# Side-chain swaps in a minibinder against a Streptomyces peptidoglycan-binding protein

The target is a peptidoglycan-binding protein from an unclassified Streptomyces: MNTGSADRNTIGLGSTGPEVEDLQQRLGQLYLYLGSADGIFTRDVQVALSRFQKARNIPEELGTYGPMTRGALVAETDSSDRDSYAQAAPRGRNR

The starting design is a minibinder of 63 residues: SEEERRAYSRILESLVDIIAELLGEKSAVRDSGGSEEAVKLIDAITSIVKGITDFVRRLKAAA

Structure prediction before any mutation:
């Protein structure tokens, strides 16, 4: 049954699809979500998202993937590892 | 064994919680005008905890 107007352009607990999969991959890059990126917004995803939101002081409903949360998460993460080699300079020292 | 996997899962949850706290502390230090030394320390600790997390993930996968 429909969940009401709250889930129109907002992703949260119970949501599914490729945008949830992308969210899961990005939370994994931050080590806040260690489960599968299967495109299913579970309670584990909700907890991980809430942790990110608290850490960045995002003024949106905790556990809900709104536009401000999306912007902050995308800014800190990448949809690919295209620049993983670019990080070598600070860690190239013999220690 | 499934017992080992459950134990590793609880450890992973704790490690993730620590990482989240470190991210929050880093943000709080920057908001208060804190020193670059404090930020560098938090980043170093975060890197260590991420490494431990990766190690435990491998142990869980092998169990």
């Amino acid at each position: 049954m429909n969940t009401g107007s709250a889930d129109r352009n907002t992703i949260g607990l119970g949501s599914t699809g490729p945008e949830v999969e992308d969210l899961q991959q990005r939370l994994g890059q931050l080590y806040l979500y260690l489960g599968s990126a299967d495109g299913i917004f579970t309670r584990d995803v909700q907890v991980a998202l809430s942790r990110f939101q608290k850490a960045r002081n995002i003024p949106e409903e905790l556990g809900t993937y709104g536009p401000m949360t999306r912007g902050a998460l995308v800014a800190e993460t990448d949809s690919s590892d295209r620049d993983s080699y670019a990080q070598a300079a600070p860690r190239g020292r013999n220690r | 064994s499934e017992e080992e996997r459950r134990a590793y899962s609880r450890i992973l949850e704790s490690l993730v919680d620590i990482i989240a706290e470190l991210l929050g502390e880093k943000s709080a230090v920057r908001d208060s005008g804190g020193s670059e030394e404090a930020v560098k320390l938090i980043d170093a600790i975060t890197s260590i905890v991420k490494g431990i997390t990766d190690f435990v993930r491998r142990l869980k996968a092998a169990a």

All structures and outcomes here come from comparing computer predictions of the interface, and none is measured.

## Along the binder's two helices

What happens when the binder takes Glu13Met and Ser27Ala, at two helix 1 positions that only graze the target's Arg51 and Ala55, respectively?

The mutant scores level with the starting design, which remains the reference for comparison. Met13 finds no steady partner, and Ala27 just reaches target Arg56. Little contact is lost or gained, which probably explains the tie.

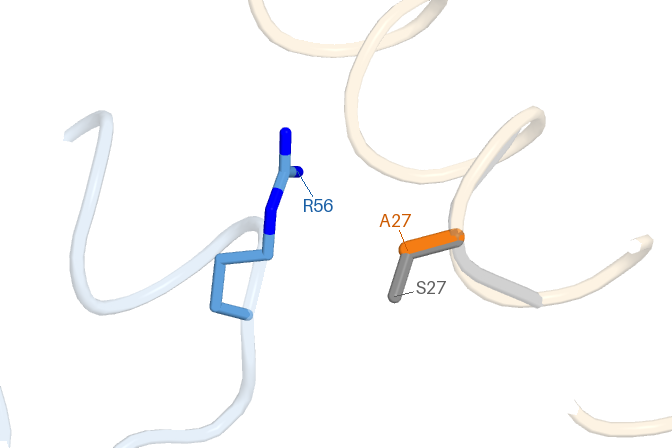
Ser27Ala near target Arg56, with the old binder laid onto the new pose, the old side chain in gray, the new one in orange and the target residue in blue. Only one of the repeated predictions is pictured each time, with dashes for its possible hydrogen bonds; the text counts only contacts that most of the models share.

How does the binder fare with Ser27Gln and Arg57Leu, where Ser27 brushes target Ala55 and Arg57, on helix 2, rests against target Leu34?

It outperforms the start in silico, and both swaps enter the new reference. Gln27 packs against Ala55, while Leu57 only skims the target's Leu34 and Ala88. The longer reach of glutamine may help, though the two effects cannot be separated.

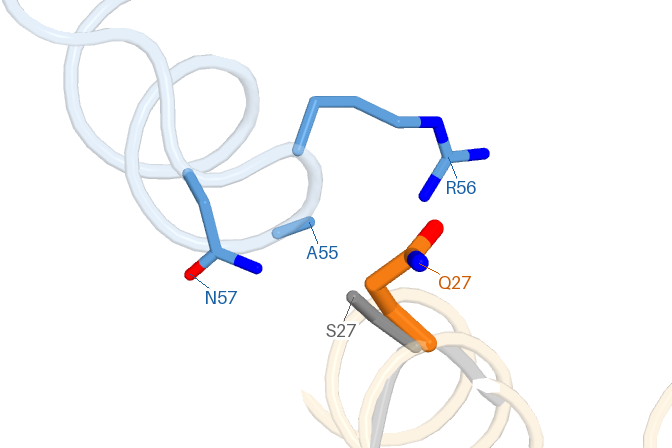
Ser27Gln with target Ala55, Arg56 and Asn57, the old binder laid onto the new pose.

What does Val16Ala do, given that this helix 1 valine sits against the target's loop residues Leu32 and Leu34?

The calculation disfavors it. Ala16 keeps Leu32 but loses Leu34, although binder Ile19 now meets Leu32 as well. A lone methyl group probably covers too little of this hydrophobic patch.

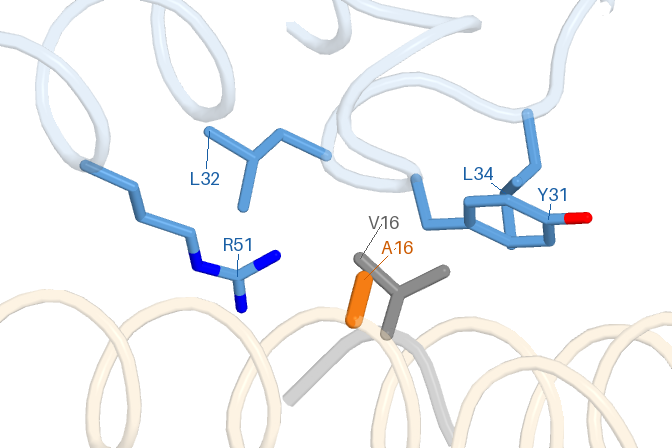
Val16Ala among target Tyr31, Leu32, Leu34 and Arg51.

Binder Asp54, on helix 2, lies against target Tyr31 and hydrogen bonds to it. What comes of Asp54Tyr?

This mutant is predicted to bind worse than the reference. The hydrogen bond is gone, and Tyr54 makes only glancing contact with Tyr31. The short carboxylate seems a better partner for the target's tyrosine than a second bulky ring.

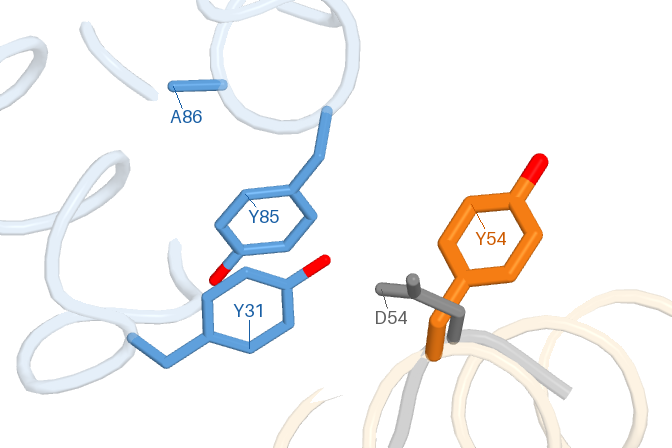
Asp54Tyr with target Tyr31, Tyr85 and Ala86.

And Ala20Pro, where the binder's helix 1 alanine nestles against target Arg51?

It scores far below the reference, and the prediction cannot place the binder with confidence. Proline lacks the backbone amide hydrogen that a helix relies on, so it probably distorts helix 1 in the middle of the binding face.

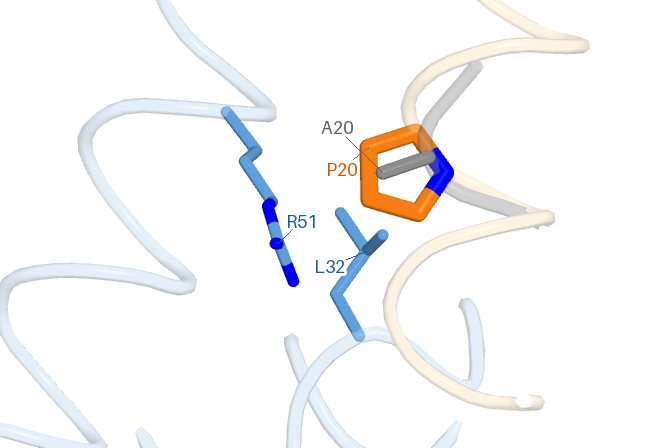
Ala20Pro near target Leu32 and Arg51, the mutant laid onto the earlier design's pose.

Binder Asp17 forms a salt bridge with target Arg51, and binder Leu23 leans on target Leu32. How do Asp17Ser and Leu23Phe work out together?

The pair underperforms in silico. Ser17 hardly reaches Arg51, while Phe23 keeps Leu32 and adds target Ala55. Losing the charge pair is a plausible cause, but the larger ring could also carry a cost.

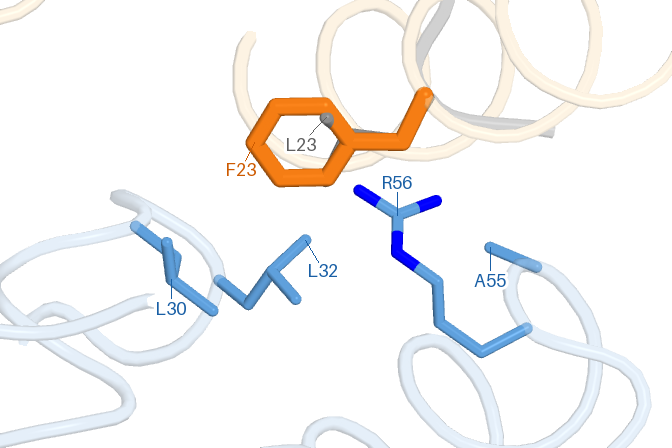
Leu23Phe with target Leu30, Leu32, Ala55 and Arg56.

## Around the target's Tyr31, Leu32 and Leu34

What about Leu12Pro with Val16Ile, where binder Leu12 touches target Leu34 and Val16 touches both target Leu32 and Leu34?

The calculation strongly disfavors this mutant. Pro12 retains only a trace of contact with Leu34, whereas Ile16 keeps both leucines and adds target Arg51. Proline is the likelier culprit, since it removes hydrophobic surface and tends to disrupt a helix.

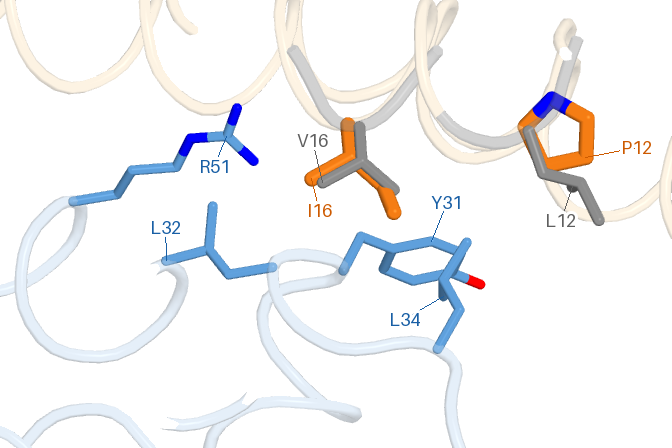
Val16Ile and Leu12Pro with target Tyr31, Leu32, Leu34 and Arg51.

On binder helix 2, Lys50 lies along target Tyr31, and Arg58 has no lasting contact with the target. What follows from Lys50Phe and Arg58Leu?

Predicted binding is far worse, and no reliable pose emerges, so there are no contacts to explain it. Trading two charged residues for hydrophobic ones might change how the binder folds or docks, but neither swap can be blamed alone.

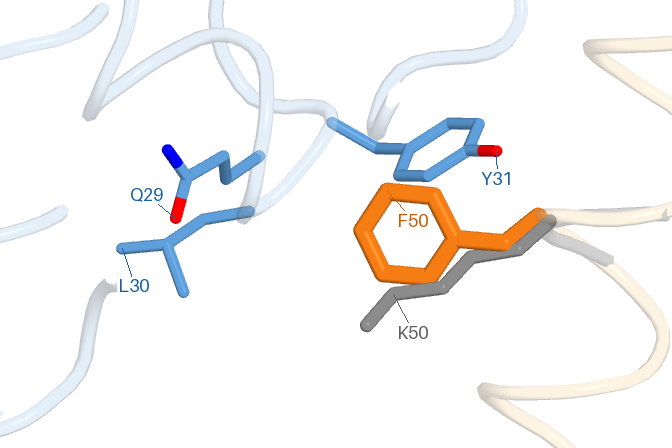
Lys50Phe near target Gln29, Leu30 and Tyr31, the mutant laid onto the earlier design's pose.

How does the binder respond to Ile19Val and Ala20His, when Ile19 rests on target Tyr31 and Ala20 on target Arg51?

It underperforms the reference in silico by a wide margin. Both new residues keep those partners, but binder Leu23 loses target Leu32. Histidine may be too large for position 20 and wedge the surfaces apart, though the shorter valine could contribute.

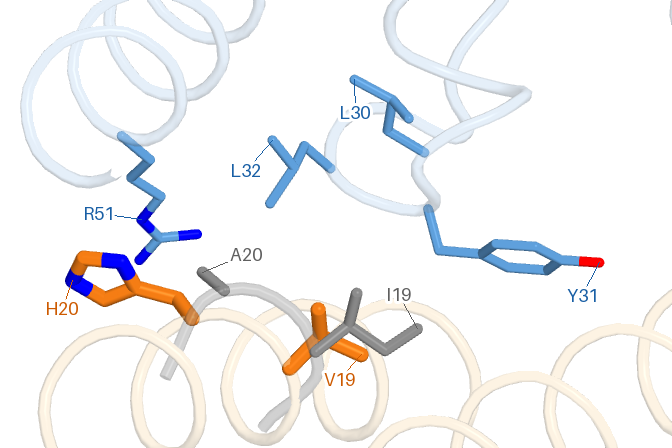
Ala20His and Ile19Val with target Leu30, Tyr31, Leu32 and Arg51.

What if Val16Ile, at the binder position against target Leu32 and Leu34, comes with Gly24Ala, where glycine scarcely meets target Ala55?

This mutant scores above the reference and replaces it, carrying both swaps forward. Ile16 holds the two leucines and extends to target Arg51, and Ala24 settles against Ala55. Each swap adds a single carbon and plausibly fills a small gap, though neither is tested alone. The result also points to proline as the trouble in the earlier Ile16 mutant.

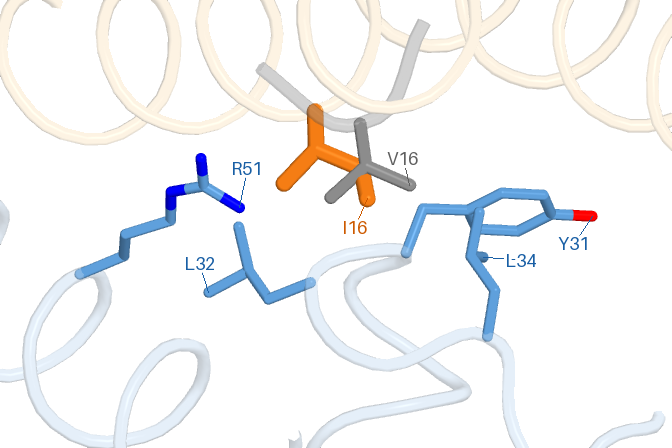
Val16Ile with target Tyr31, Leu32, Leu34 and Arg51.

## Facing the target's helices

Binder Ala20 now lightly touches target Leu32, Arg51 and Ala55, while binder Leu23 packs against Leu32 and has a backbone hydrogen bond to target Arg56. What do Ala20Met and Leu23Trp bring?

They are heavily disfavored by the calculation. Met20 presses on Leu32 and Arg51, and Trp23 on the target's Leu30, Leu32 and Phe52. Farther along the binder, however, Ala24 loses Ala55 and Gln27 loses its packing against Arg56. The added bulk appears to prop that stretch of helix 1 away from the target.

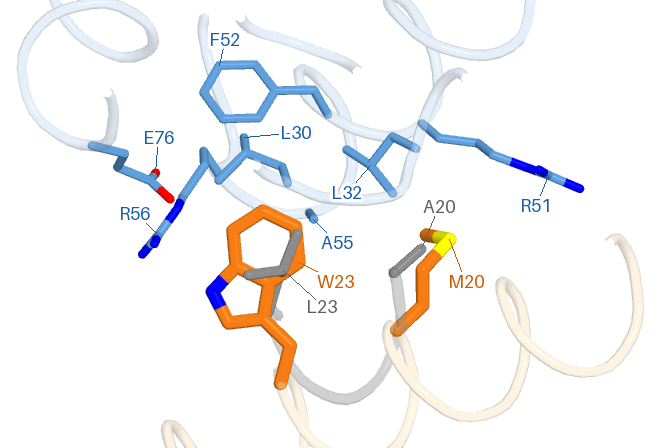
Leu23Trp and Ala20Met with target Leu30, Leu32, Arg51, Phe52, Ala55, Arg56 and Glu76.

Where do Ala24Leu and Lys50Met lead, given that binder Ala24 sits on target Ala55 and binder Lys50 on target Tyr31?

The mutant scores below the reference. Leu24 still meets Ala55, and Met50 touches target Leu30 as well as Tyr31, but binder Gln27 comes away from target Arg56. Leucine may be too thick a spacer at position 24, although a cost from methionine is not excluded.

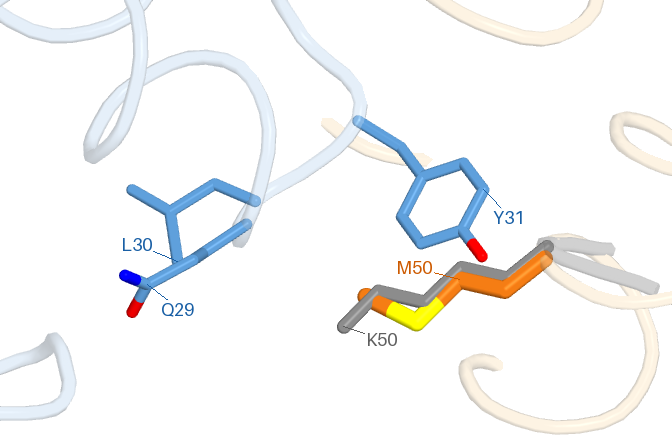
Lys50Met with target Gln29, Leu30 and Tyr31.

Binder Gln27 lies against target Arg56. What is the effect of Gln27Phe alone?

The mutant is predicted to bind better and becomes the reference. Phe27 contacts the target's Phe52, Ala55, Arg56 and Glu76. Salt bridges also appear from binder Arg30 to Glu76 and from binder Asp31 to Arg56. The ring probably fills a hollow that glutamine leaves open and seats this end of the helix. That seems to outweigh both the loss of binder Leu23's backbone hydrogen bond and the new closeness of Arg30 to the like-charged Arg56.

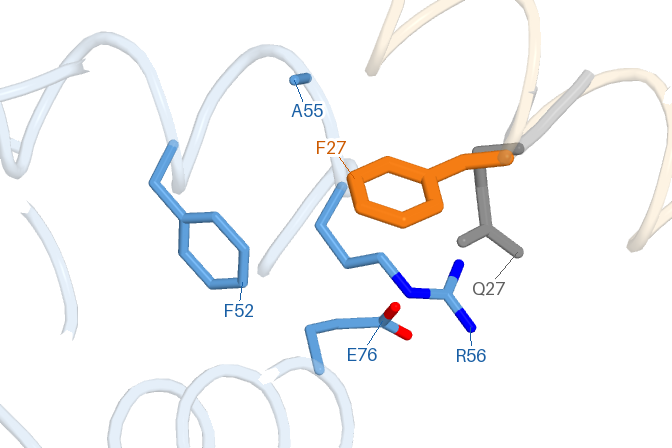
Gln27Phe with target Phe52, Ala55, Arg56 and Glu76.

What results from Phe27Gln with Lys50Arg, where the binder's ring lies among target Phe52, Ala55, Arg56 and Glu76, and its lysine on target Tyr31?

The combination scores far below the reference. Gln27 keeps only Arg56, and the salt bridges from binder Arg30 and Asp31 vanish. Arg50 packs against target Leu30 and Tyr31 and hydrogen bonds to the Leu30 backbone. Undoing the phenylalanine's gain likely explains much of the drop, but arginine may add to it.

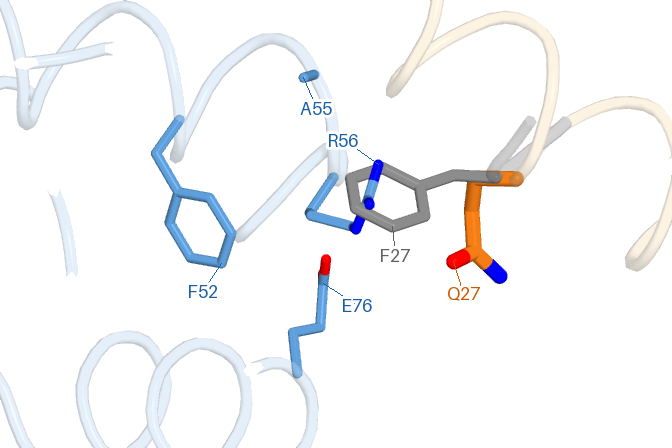
Phe27Gln with target Phe52, Ala55, Arg56 and Glu76.

Binder Ala24 rests on target Ala55, and binder Asp31 pairs with the charge of target Arg56. How do Ala24Met and Asp31Pro fare?

They underperform severely in silico, leaving the binder's position uncertain. Proline cannot form the salt bridge and may bend the helix, while methionine may crowd Ala55. Both are inferences from chemistry, with no dependable contacts to check them.

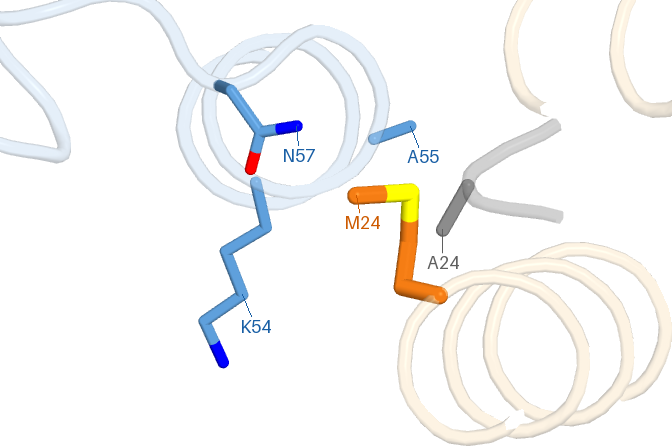
Ala24Met with target Lys54, Ala55 and Asn57.

What does Lys50Tyr do by itself, replacing the binder lysine that lies along target Tyr31?

The calculation rates it about the same as the reference, so lysine stays. Tyr50 keeps Tyr31, packs against target Leu30 and hydrogen bonds to that residue's backbone, yet these additions bring no clear gain. Since a ring is tolerated here, the earlier losses involving position 50 may owe more to the accompanying swaps.

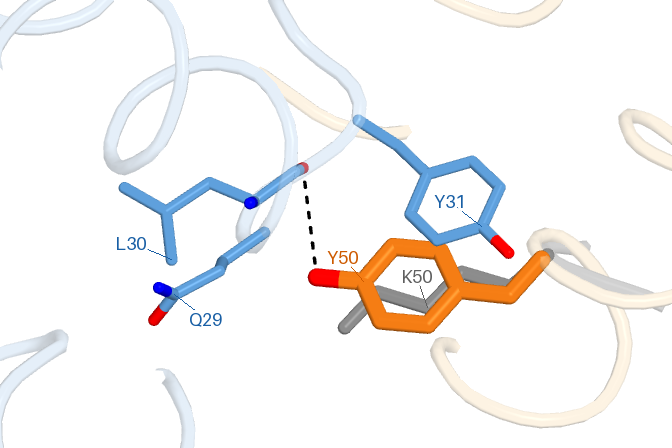
Lys50Tyr with target Gln29, Leu30 and Tyr31.

## The whole interface

The best design overall is the Gln27Phe mutant, which differs from the start by Val16Ile, Gly24Ala, Ser27Phe and Arg57Leu. It scores far above the starting design, and its interface is predicted with confidence.

Its sequence is: SEEERRAYSRILESLIDIIAELLAEKFAVRDSGGSEEAVKLIDAITSIVKGITDFVLRLKAAA

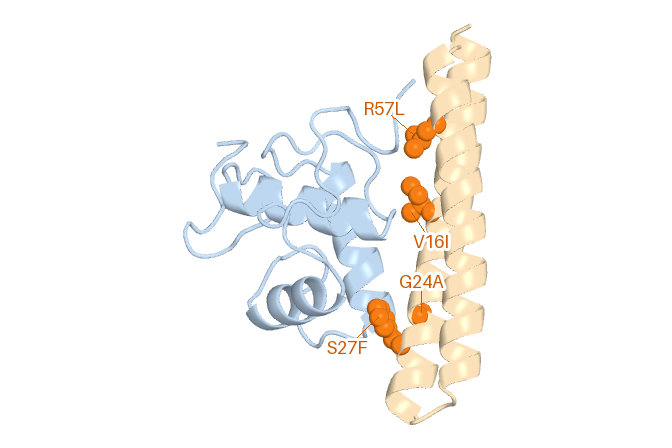
The final complex, with the target in pale blue, the binder in pale orange and the side chains that differ from the start as orange spheres.

What does this target want from a binder?

Over the target's Tyr31, Leu32 and Leu34, the predictions favor a hydrophobic cover made of binder Leu12, Ile16, Ile19 and Leu23, joined by Thr53 and Leu57 from helix 2. Position 16 does better with a branched side chain than with alanine, and position 54 better with an aspartate that hydrogen bonds to Tyr31 than with tyrosine. Position 50 accepts lysine or tyrosine.

Against the target's helices, they favor small residues at binder positions 20 and 24, alanine in both, followed by phenylalanine at 27, the one gain traced to a single swap. Complementary charges flank this stretch: binder Glu13 and Asp17 pair with target Arg51, binder Arg30 with target Glu76, and binder Asp31 with target Arg56.

The predictions disfavor mutants that put proline in helix 1, add bulk at 20, 23 or 24, or give up salt bridges, although much of that evidence comes from paired swaps. Added contacts appear to help only when the rest of the helix stays seated against the target.